# Side-chain substitutions in a nanobody against a Uma2 family endonuclease

The site on this Uma2 family endonuclease from Bacteroidota interleaves nonpolar side chains with acidic and basic ones. A binder must cover the hydrophobic surface while supplying partners for the polar groups it shields from water. All structures and binding effects described here are computed, not measured.

Target sequence: MDILQKSLTYQAFREMEFEEGDNFWYEIINGKLVQKETPNLYHQAVLGEIVFRLGKFVKYNHLGKILYAPLDVVLEKENMYHPDIFFIKKERFFIIDDKEKVVLGAPDLAIEILSKSTAGDDKGEKKDNYEKFGVREYWLVDPIRKSFEIYNLINDRFKLTSYLEEAGTLKSTLLKGFEMDIEEVFSDAEF

Starting nanobody: EVQLVESGGGLVQAGGSLRLSCAASGFKSKIPFMTWYRQAPGKEREWVAAIDLVGLEFYADSVKGRFTISRDNSKNTVYLQMNSLKPEDTAVYYCNVEDTANTDLDFGYWGQGTQVTVSS

Backbone model:
Amino acid sequence: MDILQKSLTYQAFREMEFEEGDNFWYEIINGKLVQKETPNLYHQAVLGEIVFRLGKFVKYNHLGKILYAPLDVVLEKENMYHPDIFFIKKERFFIIDDKEKVVLGAPDLAIEILSKSTAGDDKGEKKDNYEKFGVREYWLVDPIRKSFEIYNLINDRFKLTSYLEEAGTLKSTLLKGFEMDIEEVFSDAEF
Amino acid sequence: EVQLVESGGGLVQAGGSLRLSCAASGFKSKIPFMTWYRQAPGKEREWVAAIDLVGLEFYADSVKGRFTISRDNSKNTVYLQMNSLKPEDTAVYYCNVEDTANTDLDFGYWGQGTQVTVSS
């Protein structure tokens, strides 16, 4: 399967057959098909706590929609990702194609919660492409270090604008007025 | 200083064509989306088409198949080719641009608009 000789496009990916019909475990990173492992329970619990807090803020302020994986997000024809959490402002809802069950274009906010199998891509090629294709704010969340890294797109480059580890109040530059206590997020995610 | 200048509007008979342009200047960063809106007298402004940084095109149902959006990144210019025009396409057409230098969700830049009038 890795031996296609050519870069894989999203169109070609849609034509592939998958065992059990579960194509949700794949991404396309710079034309290469990448299989993701199932996230562990704590990863999903952290995801849930972040979605709850962001979703409440976004809904209360009528800003747009918080969505989460699995969902195909196509930045361009050779790059399709499943961001753990992402935000699309209401003025950009036209990138959502419900018939084809795909988002066609960069979300305004993307959040990746690191796992052993994904951390290299989330900090490397995926981060570079989120920057290149215009994601306004990018979060890297490390559930082992209990840290949040926030990058904002400033003059076409991601700049680290906030780093918190173990404790502190996270503030989003993109979502003005949003605050979240990171210690509370990681604590509430415990079983 | 950021400026948006629309041009290419005018009077045309039904079935005719027009090509609108919007030249964007004063931006220091890439423009992720360039968007066309229109507003007919007495109606709310409505979205028409958008094009992103990599050239993905999006259209409102009412114009799909008749209008084509494009952009020239070397000139920071967006175009709207309007074919098979109908009287209901009569409106002031506005371009809207956001850039990455502004982190607020509500910010964007608007042109002054260009009038399109389609006679029956």

Numbering runs sequentially along each chain, without an antibody scheme. Substitutions are in the binder, and each candidate is compared with the parent sequence, the best design up to that point.

## L53→R, V54→I and L105→F

In CDR2, L53 grazes target K132 and V54 rests on target E76 and F133. L105, in CDR3, lies against target L63, F87, K89 and L174. Versus the parent sequence, the candidate is predicted to bind worse and is dropped. Its placement is too uncertain to assign contacts, and the loss cannot be traced to one substitution.

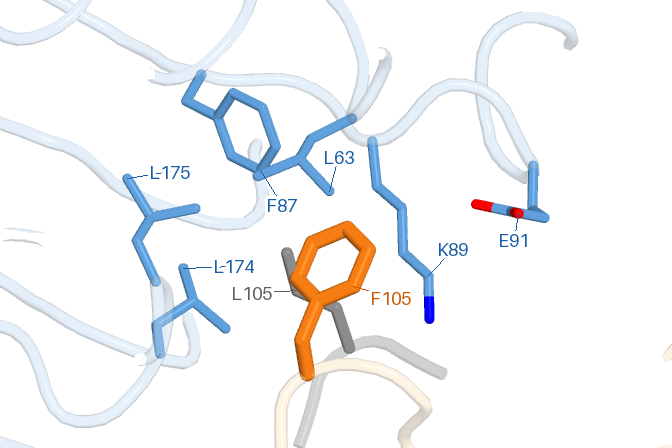
L105→F near target L63, F87, K89 and L174, with the old side chain gray, the new one orange and target residues blue. Dashes in these pictures mark polar contacts in a single prediction; some don't hold up in repeat predictions, and the text doesn't count them.

## L105→K

The leucine contacting target L63, F87, K89 and L174 becomes lysine. Per the model, this probably lowers affinity, and leucine stays. No reliable binding geometry emerges, but a positive charge would plausibly be unwelcome among nonpolar residues and beside target K89.

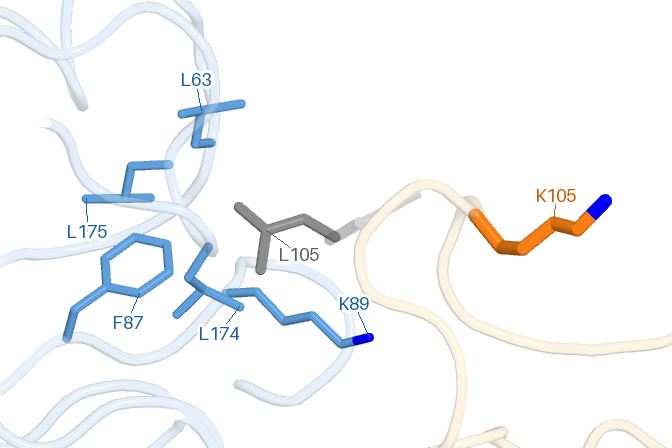
L105→K, laid onto the earlier design's pose, with target L63, F87, K89 and L174.

## F33→Y, F58→K and N102→E

F33 (CDR1) touches target R92, F94 and I95, and F58 (CDR2) covers target F94, I95 and L104. The backbone of N102 (CDR3) hydrogen-bonds to target R136. The interface after these substitutions is predicted to be less stable, so none is kept. The complex is poorly defined. Lysine on the hydrophobic patch under F58 is a possible cause, though it is not tested alone.

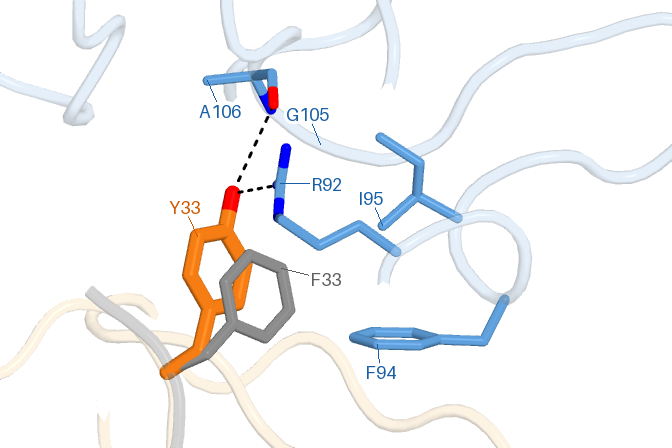
F33→Y with target R92, F94 and I95.

## L56→F

L56, in CDR2, contacts only target L104. For L56→F, the model expects binding to rise sharply, and the candidate becomes the parent sequence. The ring retains target L104 and also reaches V74, E76 and G105. Its broad face probably covers surface that leucine leaves exposed.

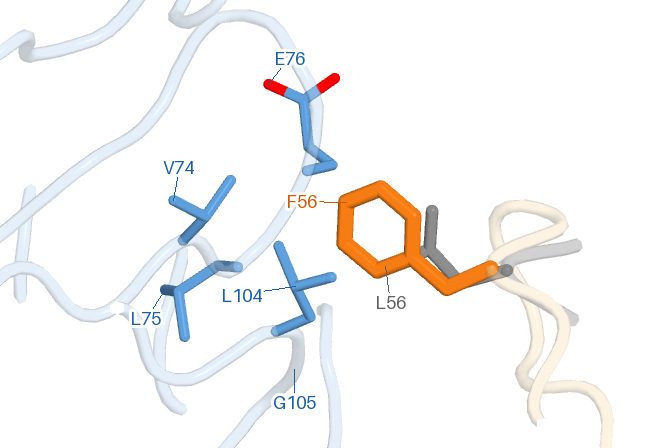
L56→F with target V74, E76, L104 and G105.

## T103→A

The binder is changed by T103→A at a CDR3 position resting on target T173. No net effect on binding is predicted, and threonine is retained. Alanine still meets target T173 and also touches N152, suggesting that the threonine hydroxyl contributes little.

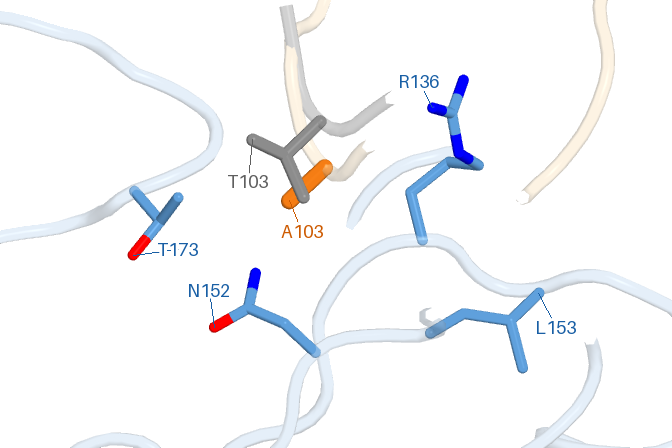
T103→A with target N152 and T173.

## S29→T, K30→R and F33→Y

In CDR1, S29 touches target N155, while K30 hydrogen-bonds to the target K132 backbone and, through its own backbone, to D156. F33 lies on target R92, F94 and I95. If these substitutions are introduced, the predicted verdict for binding is improvement, and all three are carried forward.

T29 extends to target D156. R30 adds a salt bridge with D156 and a hydrogen bond to the target E131 backbone, as suits a guanidinium group with several donors. Y33 keeps target R92 and hydrogen-bonds to K89 but leaves F94 and I95. In CDR3, D99 and T100 gain hydrogen bonds to target R136 and the D156 backbone, respectively. The richer polar network may explain the gain, which belongs to the set as a whole.

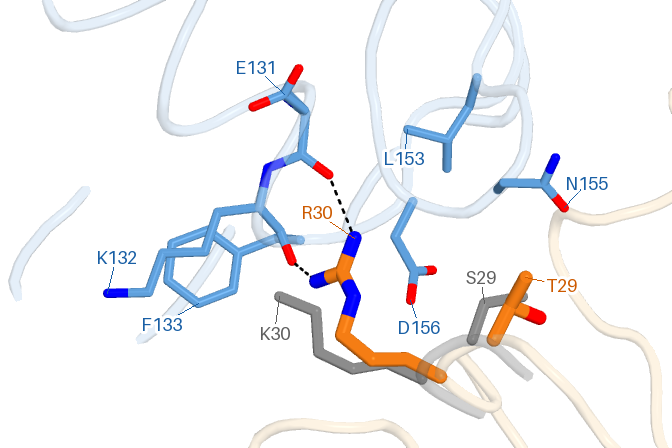
K30→R and S29→T with target E131, K132, N155 and D156.

## R30→Y, N102→D and T103→K

R30 links target E131, K132 and D156, the N102 backbone bonds to target R136, and T103 touches target T173. Versus the parent sequence, the candidate is predicted to bind much worse and is discarded. It has no dependable placement. Tyrosine cannot reproduce the arginine salt bridge, but the new CDR3 charges could also be responsible.

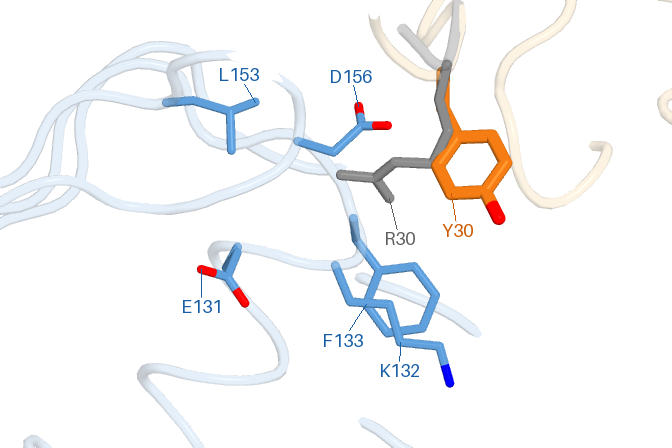
R30→Y with target E131, K132 and D156.

## L53→Y, F56→W and D99→W

L53 skims target K132, F56 covers target V74, E76, L104 and G105, and the D99 backbone bonds to target R136. Per the model, these substitutions probably lower affinity greatly, and the parent sequence stands.

Neither Y53 nor W99 makes lasting contact, and W56 misses target G105. Binder T100 loses target L153 and its bond to the D156 backbone, and Y33 loses its bond to K89. New contacts, including a salt bridge from binder D106 to target K89, apparently do not compensate. The combined bulk may disturb how the loops sit.

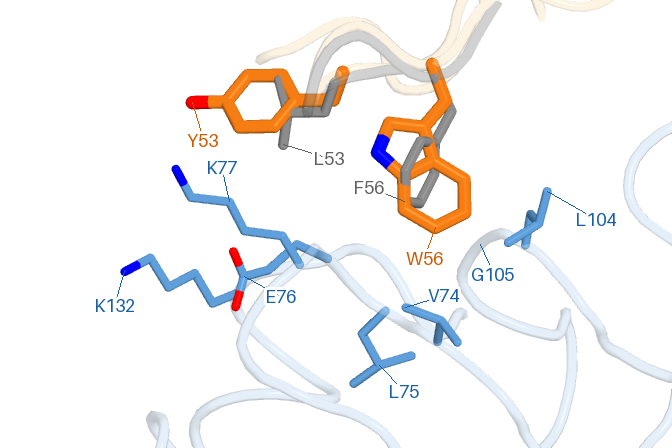
F56→W and L53→Y with target V74, E76, L104, G105 and K132.

## D52→V, T100→I and L105→K

D52, in CDR2, lies at the fringe of target G105. T100 touches target L153 and hydrogen-bonds with N155 and D156. L105 occupies its largely nonpolar patch, its backbone bonded to target K89. The modelled interface after these substitutions is less stable, and they are not adopted.

V52 only brushes target F94 and I95, I100 trades the threonine contacts for target R136, and K105 has no persistent partner. Disruption at either CDR3 position could account for the decline.

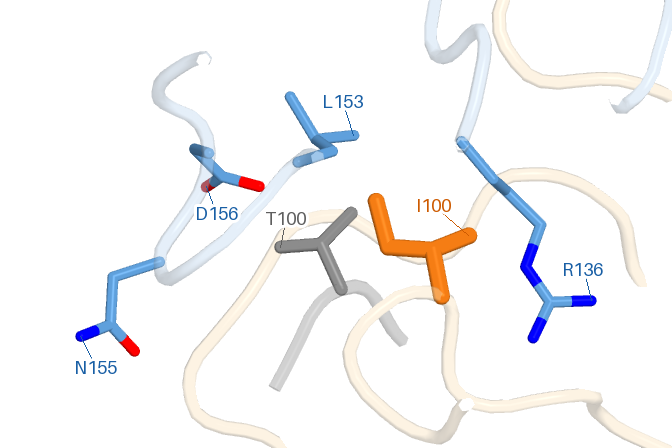
T100→I with target R136, L153, N155 and D156.

## P32→L

P32, in CDR1, makes no sustained contact with the target. For P32→L, the model expects binding to rise substantially, and the candidate becomes the parent sequence.

L32 lies against target R136, whose aliphatic stem can accept a nonpolar neighbour. Binder L53 now reaches target F133, and T100 sits against D156. T29 loses target D156 and Y33 its bond to K89, so neither contact appears essential. Removing proline's backbone constraint may help the loops settle, in addition to the direct contact.

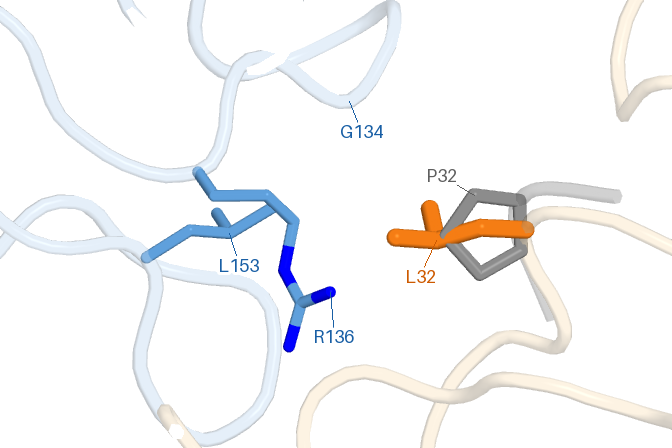
P32→L with target G134, R136 and L153.

## T100→I

The binder is changed by T100→I alone, where threonine touches target L153 and D156 and hydrogen-bonds with N155 and D156. What follows for predicted binding is impairment, so threonine stays. Isoleucine contacts only target R136, and binder T103 loses target I154. Although also β-branched, isoleucine is larger and lacks a hydroxyl, which probably prevents the close polar fit.

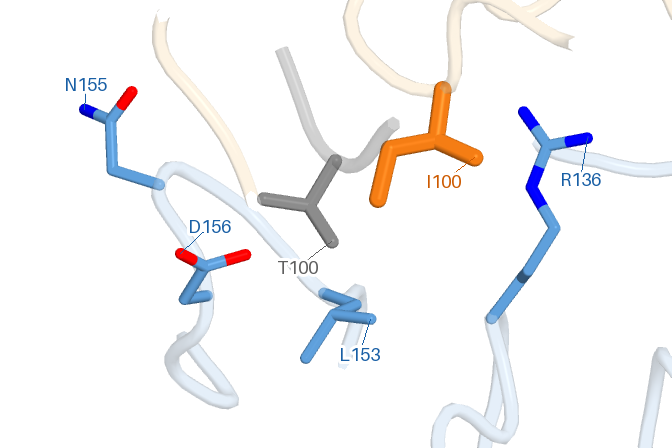
T100→I with target R136, L153, N155 and D156.

## D99→G, T100→I and D104→E

In CDR3, D99 now only grazes target R136, T100 engages target L153, N155 and D156, and D104 forms a salt bridge with target K176. With these substitutions, the computed verdict for binding is impairment, and the parent sequence is unchanged. G99 remains marginal and E104 preserves the salt bridge, but I100 has no stable contact. Since T100→I is unfavourable alone, it is the likeliest cause.

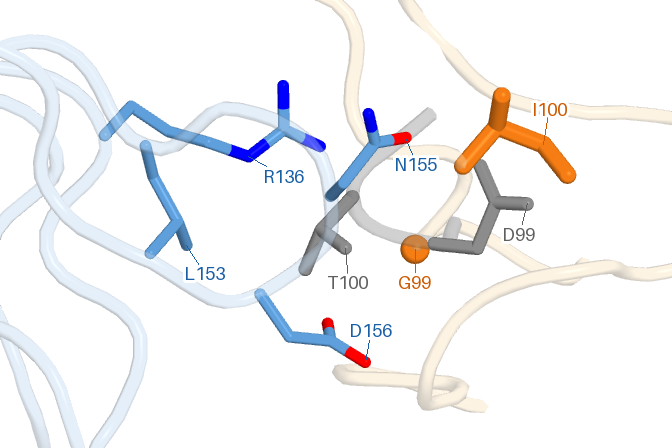
T100→I and D99→G with target R136, L153, N155 and D156.

## L53→I

L53 rests on target F133. Versus the parent sequence, L53→I is predicted to bind about equally well, and leucine is kept. Isoleucine makes the same contact, suggesting that either aliphatic shape suffices.

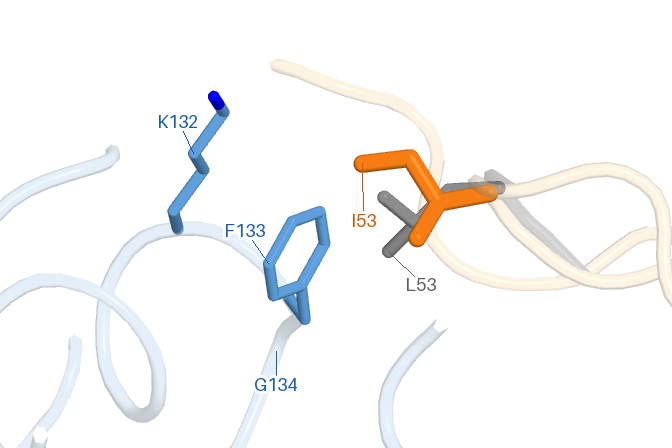
L53→I with target K132, F133 and G134.

## D99→M

D99 has only a glancing contact with target R136. Per the model, D99→M probably lowers affinity, and it is not retained. Methionine finds no consistent partner. The contacts do not explain the loss, though aspartate might support the loop shape or complement nearby positive charge.

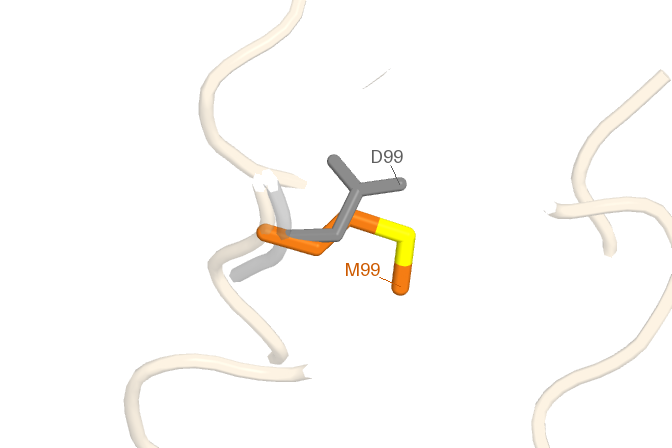
D99→M, with no target residue close enough to be drawn.

## L105→Y

L105 lies against target L63, F87, K89 and L174. The modelled interface after L105→Y is plausibly as stable as before, and leucine remains. Tyrosine keeps target L174 but otherwise shifts to R136 and T173, hydrogen-bonding to N152 and the L153 backbone. Binder N102 loses its bond to R136. The new interactions seem to offset those surrendered.

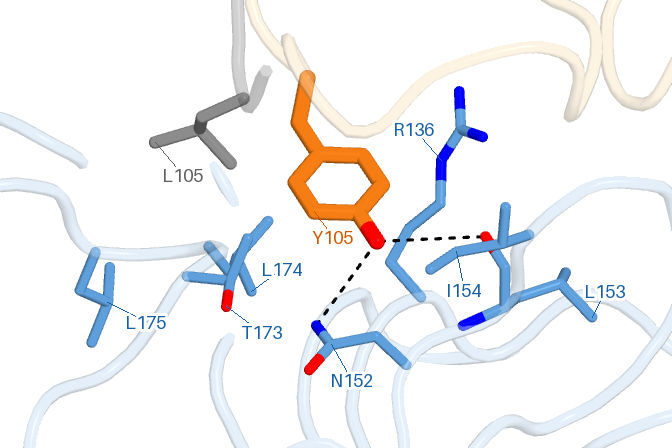
L105→Y with target R136, N152, L153, T173 and L174.

## F56→E

F56 covers target V74, E76, L104 and G105. For F56→E, the model expects binding to fall steeply, and phenylalanine is retained. The nanobody adopts a different pose, in which E56 forms a salt bridge with target K127. A carboxylate is probably ill suited to the original nonpolar surface beside acidic E76.

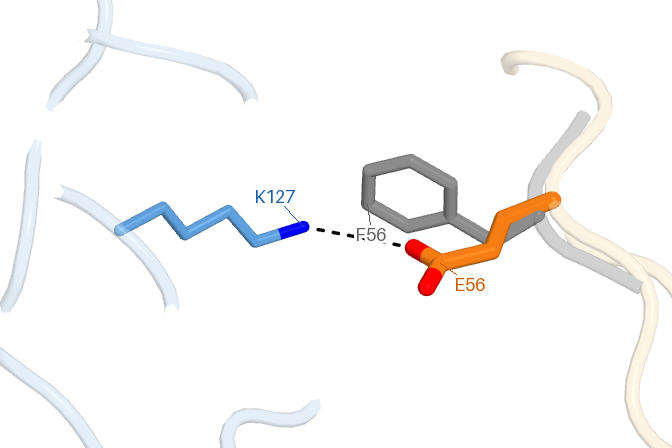
F56→E with target K127, the old binder laid onto the new pose.

## The resulting design

The best design carries S29→T, K30→R, P32→L, F33→Y and L56→F. It is predicted to bind far better than the starting nanobody, with a confidently modelled interface.

Final sequence: EVQLVESGGGLVQAGGSLRLSCAASGFKTRILYMTWYRQAPGKEREWVAAIDLVGFEFYADSVKGRFTISRDNSKNTVYLQMNSLKPEDTAVYYCNVEDTANTDLDFGYWGQGTQVTVSS

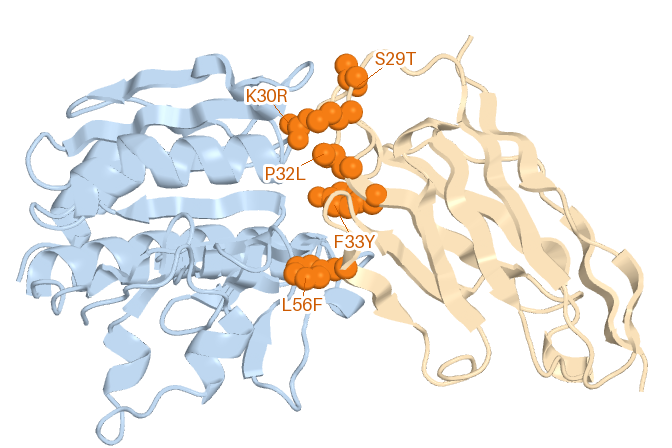
The final complex, with the target pale blue, the binder pale orange and side chains that differ from the start as orange spheres.

## What the predictions favour at this site

The predictions favour phenylalanine at binder position 56, over target V74, E76, L104 and G105, and leucine at 32, against target R136. Binder W47, A50 and F58 cover target F94, and leucine or isoleucine at 53 meets F133. Position 105 accepts leucine or, through different contacts, tyrosine.

The polar interface centres on target D156, engaged by binder T100 and R30, although R30 is supported only together with T29 and Y33. Binder E98 pairs with target K89 and R136, and D104 with K176. Position 103 tolerates alanine.

The predictions disfavour glutamate at 56, lysine at 105, isoleucine at 100, methionine at 99, and bulky aromatics introduced together at 53, 56 and 99.